The target was diamine N-acetyltransferase from Bacillus.

Target sequence: MNVQLKVVTRENWEEALKLQVKENQLKFVPSVAVSLAKVYIKPDGDNVEYIPFSIYVGDLMVGFVMHAVVRETSDMYWINGFIIDQKQHYKKVLI

Starting minibinder sequence: EIIRMNERQQQLAAVLRVLFRRMGRETESLTAVREGDRVFLIFETNRGTPTVTIRGPEISYRFRPN

All structures and binding outcomes described here were computed predictions, not measurements.

## Mutant 1: L16Y and I59L

Combining L16Y and I59L in the starting design gave a large predicted loss of binding. Binder L16, in the first helix, and I59, in the fourth strand, had both packed against target I79, with I59 also hydrogen-bonding to it backbone to backbone. The mutant could not be placed reliably on the target. A bulkier ring or altered branching may have disturbed this shared hydrophobic contact, but the two effects could not be separated.

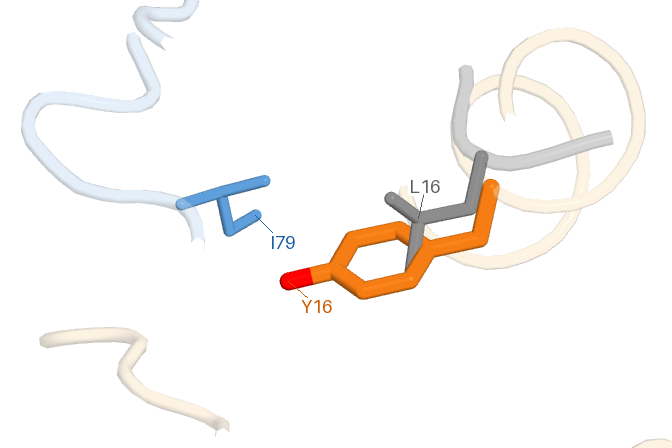
L16Y beside target I79, with the old side chain in gray, the new one in orange and the target in blue. Only one of the repeated predictions is pictured each time, with dashes for its possible hydrogen bonds; a bond that most other predictions lack is treated as absent in the text.

## Mutant 2: R8H and L12T

R8H with L12T was predicted to impair binding. Both helix residues had rested against target F82, and binder R8 had also hydrogen-bonded to its backbone. H8 and T12 only grazed F82, which suggested that the shorter side chains together covered this aromatic residue poorly.

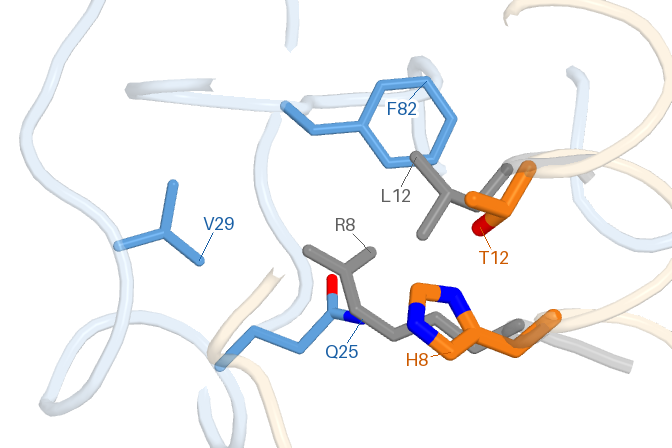
R8H and L12T with target Q25, V29 and F82.

## Mutant 3: P57A

P57A left predicted affinity essentially unchanged. Proline and alanine at this binder loop position both packed against target F28, so the contact apparently did not require the proline ring. The starting design remained the running best.

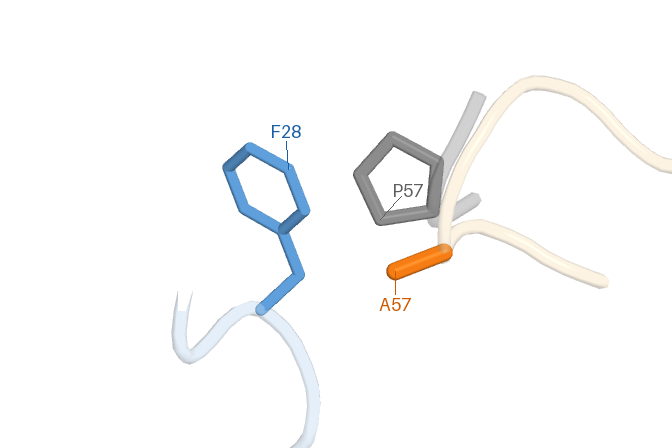
P57A beside target F28.

## Mutant 4: R8H and Y61I

The mutant carrying R8H and Y61I was expected to be a weaker binder. H8 still lay against target F82 but lacked arginine's hydrogen bond to its backbone. Binder Y61, in the fourth strand, had packed against target H67 and Y77, hydrogen-bonded to H67 and paired with the Y77 backbone. I61 contacted only target I79, and binder Q11 also lost its packing on target I84. Either mutation could have contributed to the outcome.

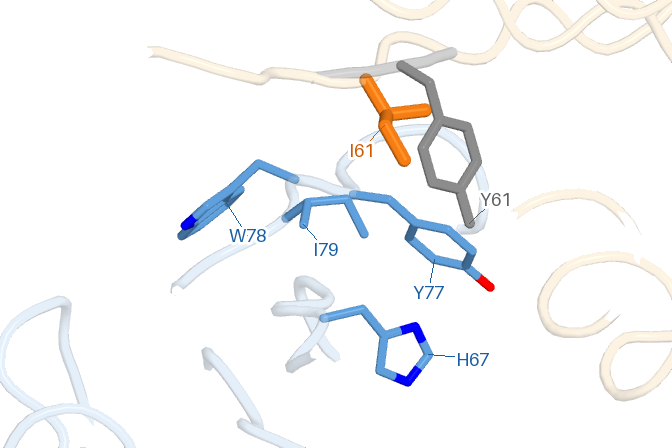
Y61I with target H67, Y77, W78 and I79.

## Mutant 5: L19T and F63N

With L19T and F63N, predicted affinity decreased sharply, and modelling found no dependable bound arrangement. Binder L19 had packed from the helix against target L5, F53 and H67, while F63 had packed from the strand against target Y77. Smaller, more polar side chains probably served these contacts poorly, although neither mutation was tested alone.

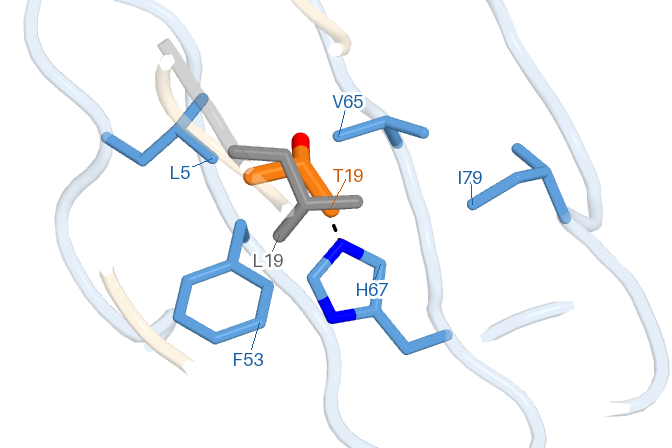
L19T with target L5, F53, V65, H67 and I79.

## Mutant 6: E1S

E1S produced a predicted gain and became the running best. Neither glutamate nor serine at the binder's N-terminus touched the target consistently, so the contacts did not explain the gain. S1 was kept in all subsequent mutants.

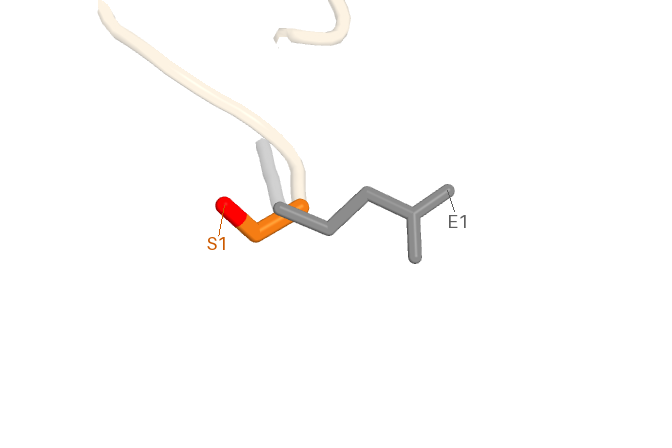
E1S, with no target residue near enough to be drawn.

## Mutant 7: V15S

Introducing V15S into the E1S design was expected to hurt binding severely. Binder V15 had packed from the helix against target I55 and F82, and the serine mutant had no reliable docked structure. A small hydroxyl-bearing side chain would replace little of that nonpolar surface and would be costly to bury without a hydrogen-bonding partner.

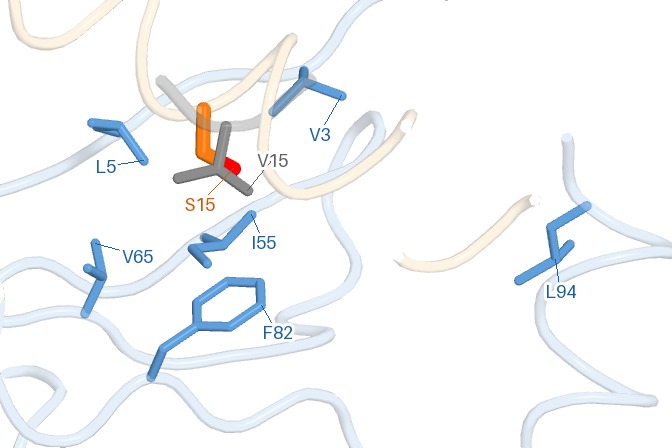
V15S with target V3, L5, I55, V65, F82 and L94.

## Mutant 8: V15K

V15K caused a large predicted loss, again without a credible model of the complex. Lysine would bring a long, charged side chain to where valine had met target I55 and F82. Together with the serine result, this suggested a site suited to a compact hydrophobic residue.

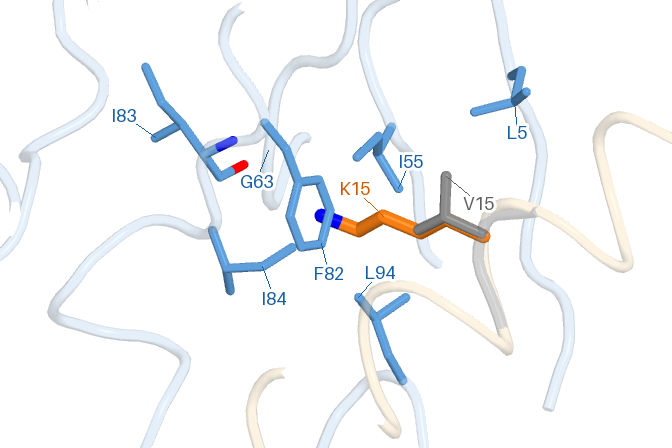
V15K, laid onto the earlier design's pose, with target residues including I55, F82 and I84.

## Mutant 9: L12S and V15L

The pair L12S and V15L was predicted to impair binding greatly, and the binder's placement became uncertain. Serine removed the leucine that had covered target F82, while leucine at binder position 15 added bulk where valine had met target I55 and F82. Keeping position 15 hydrophobic was not enough in this pair, but L12S left it unclear whether leucine alone would have fitted.

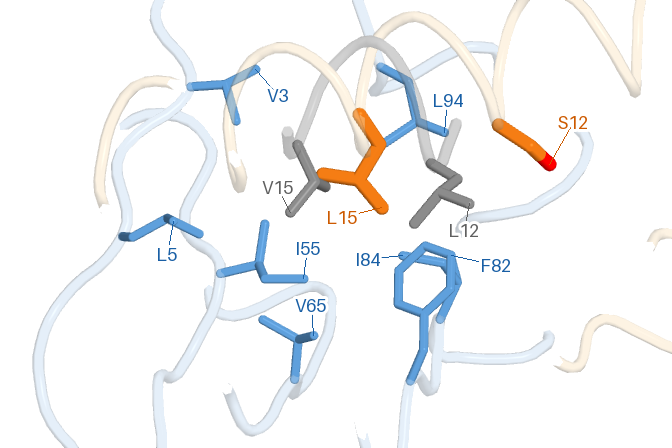
V15L and L12S with target residues including I55, F82 and I84.

## Mutant 10: L16E

Predicted affinity fell steeply with L16E, and no trustworthy binding mode emerged. Binder L16 had packed against target I79, whose hydrocarbon side chain offers nothing to stabilize a carboxylate. This result and the earlier mutant containing L16Y were both consistent with a preference for a medium-sized aliphatic residue.

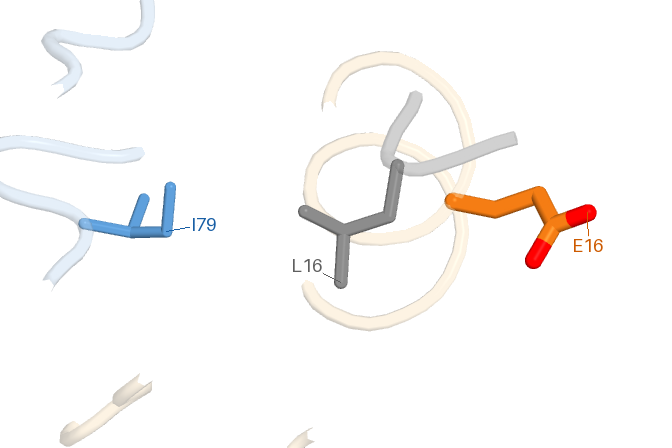
L16E, laid onto the earlier design's pose, beside target I79.

## Mutant 11: L19I

L19I was expected to yield a weaker binder. Leucine had reached target L5, F53 and H67, whereas isoleucine retained only L5, and neighboring binder V18 lost contact with target Q4. The two side chains are similar in size and hydrophobicity, so shape was the likely cause. Isoleucine branches close to the backbone, as does the threonine tried earlier, which may have limited its reach.

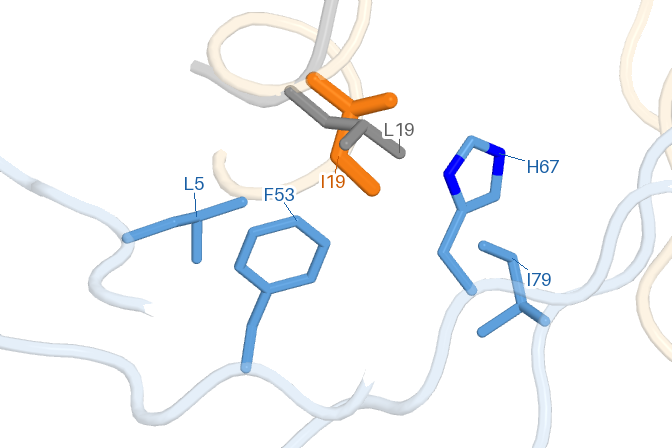
L19I with target L5, F53, H67 and I79.

## Mutant 12: Y61F and R62A

Y61F together with R62A led to a large predicted loss and left the bound structure unresolved. Phenylalanine kept the ring of binder Y61, which had lain against target H67 and Y77, but lacked the hydroxyl available to hydrogen-bond with H67. Binder R62 had only brushed target D75. A role for the hydroxyl would also fit the mutant containing Y61I, although removing the arginine could have affected the binder's fold or charge balance.

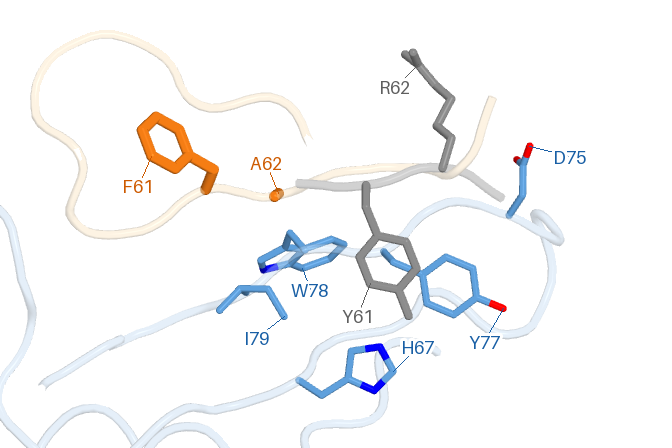
Y61F and R62A, laid onto the earlier design's pose, with target H67, D75, Y77, W78 and I79.

## Mutant 13: Q10L and Q11E

Q10L and Q11E were predicted to improve binding substantially, and both joined E1S in the running best. L10 kept glutamine's contact with target I95 while presenting a fully nonpolar side chain. E11 preserved the packing against target I84 and L94 and added both packing and a hydrogen bond with target H89, a suitable partner for a carboxylate.

Nearby contacts also changed. Binder E7 formed a salt bridge with target K92, and binder R8 left target F82 to pack against and hydrogen-bond with H89. This polar network plausibly contributed to the gain, but neither mutation could be credited alone.

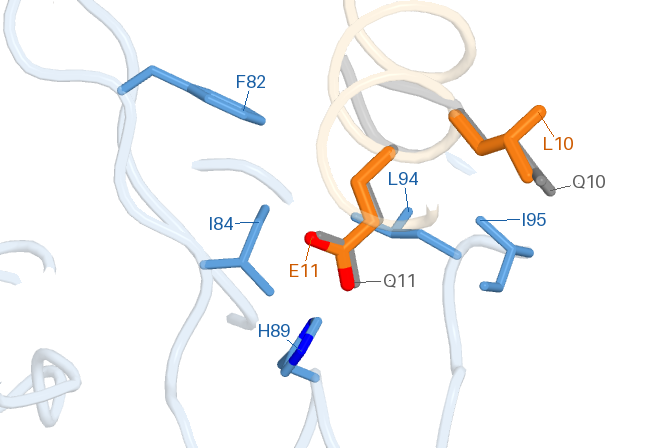
Q11E and Q10L with target F82, I84, H89, L94 and I95.

## Mutant 14: M23Q

Predicted affinity increased with M23Q, which was carried into the running best. Binder M23 had packed against target Y77 in the starting design but by this stage had no persistent target contact, and Q23 made only a glancing one with target H67. Meanwhile, binder R8 lost its hydrogen bond to target H89, and binder P57 lost its packing on target F28. These contacts did not account for the gain.

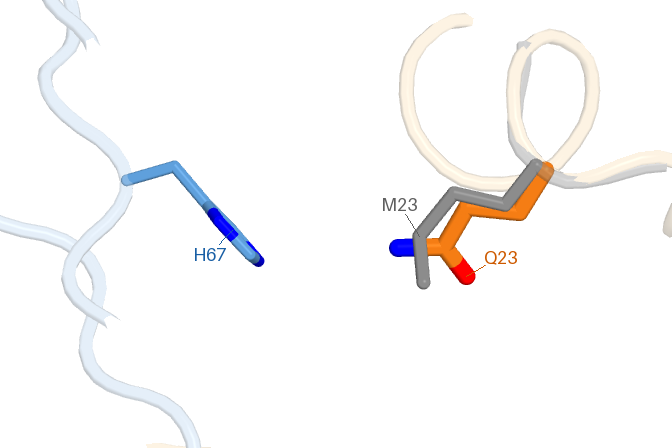
M23Q beside target H67.

## Mutant 15: V18P

V18P was expected to make a much weaker binder. Valine had packed against target V3, Q4 and L5, and proline kept V3 and L5. Elsewhere, binder V15 gained contact with target V65, while binder L10 lost target I95. Proline lacks the backbone NH needed for helical hydrogen bonding, so strain in the helix was a likelier explanation than the modest change in local packing.

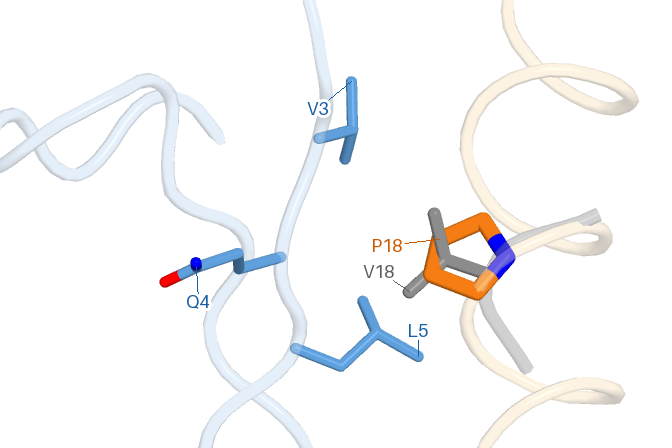
V18P with target V3, Q4 and L5.

## Mutant 16: R22Q

R22Q resulted in a large predicted loss. Binder R22, late in the helix, had hydrogen-bonded to the backbone of target L5 and packed against L5 and F53. Glutamine maintained both interactions with L5 but lost F53. The binder also shifted on the target, and its V15 gained contact with L5. The hydrogen bond alone was evidently insufficient, suggesting that arginine's length or its flat, charged end helped hold the binder against F53.

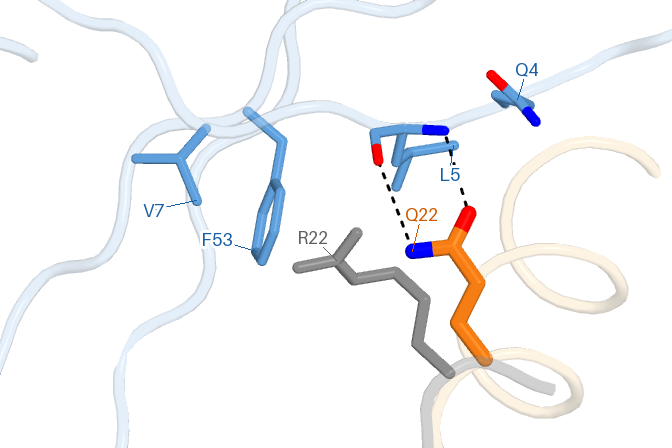
R22Q with target Q4, L5, V7 and F53.

## Final design and target preferences

The best design overall carried E1S, Q10L, Q11E and M23Q. Its interface was modelled with confidence, and it was expected to be a much stronger binder than the starting design.

Final sequence: SIIRMNERQLELAAVLRVLFRRQGRETESLTAVREGDRVFLIFETNRGTPTVTIRGPEISYRFRPN

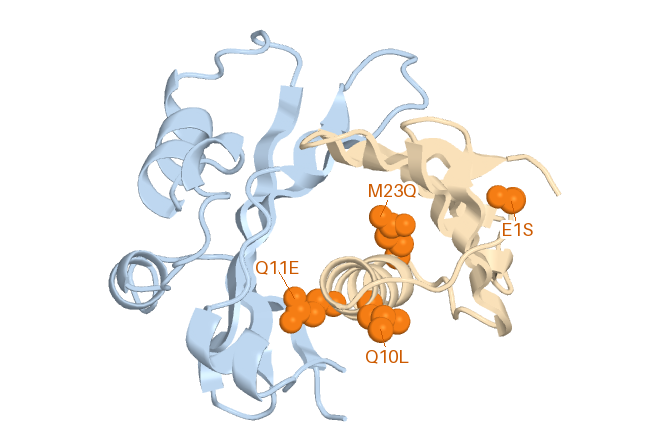
The final complex, with the target in pale blue, the binder in pale orange and side chains that differ from the start as orange spheres.

The predictions favored an unbroken helix with closely fitted hydrophobic side chains: binder L12 on target F82, V15 on I55 and F82, L16 on I79, V18 on V3, Q4 and L5, and L19 on L5, F53 and H67. At one end of this patch, they favored the long binder R22 against target L5 and F53. At the other, they favored nonpolar L10 on target I95 combined with acidic E11 at target H89, supported by the salt bridge from binder E7 to target K92.

Alongside the helix, binder I59 and Y61 paired with the backbone of target I79 and Y77. The predictions were consistent with keeping tyrosine at binder position 61 for target H67 and an aromatic residue at 63 for target Y77, though these positions were changed only in double mutants. Binder position 57 tolerated alanine, and the preference for S1 and Q23 had no clear basis in contacts. The clearest changes to avoid, according to the predictions, were polar or charged residues at binder position 15, an acid at 16, proline at 18, branching near the backbone at 19 and shortening of R22 to glutamine.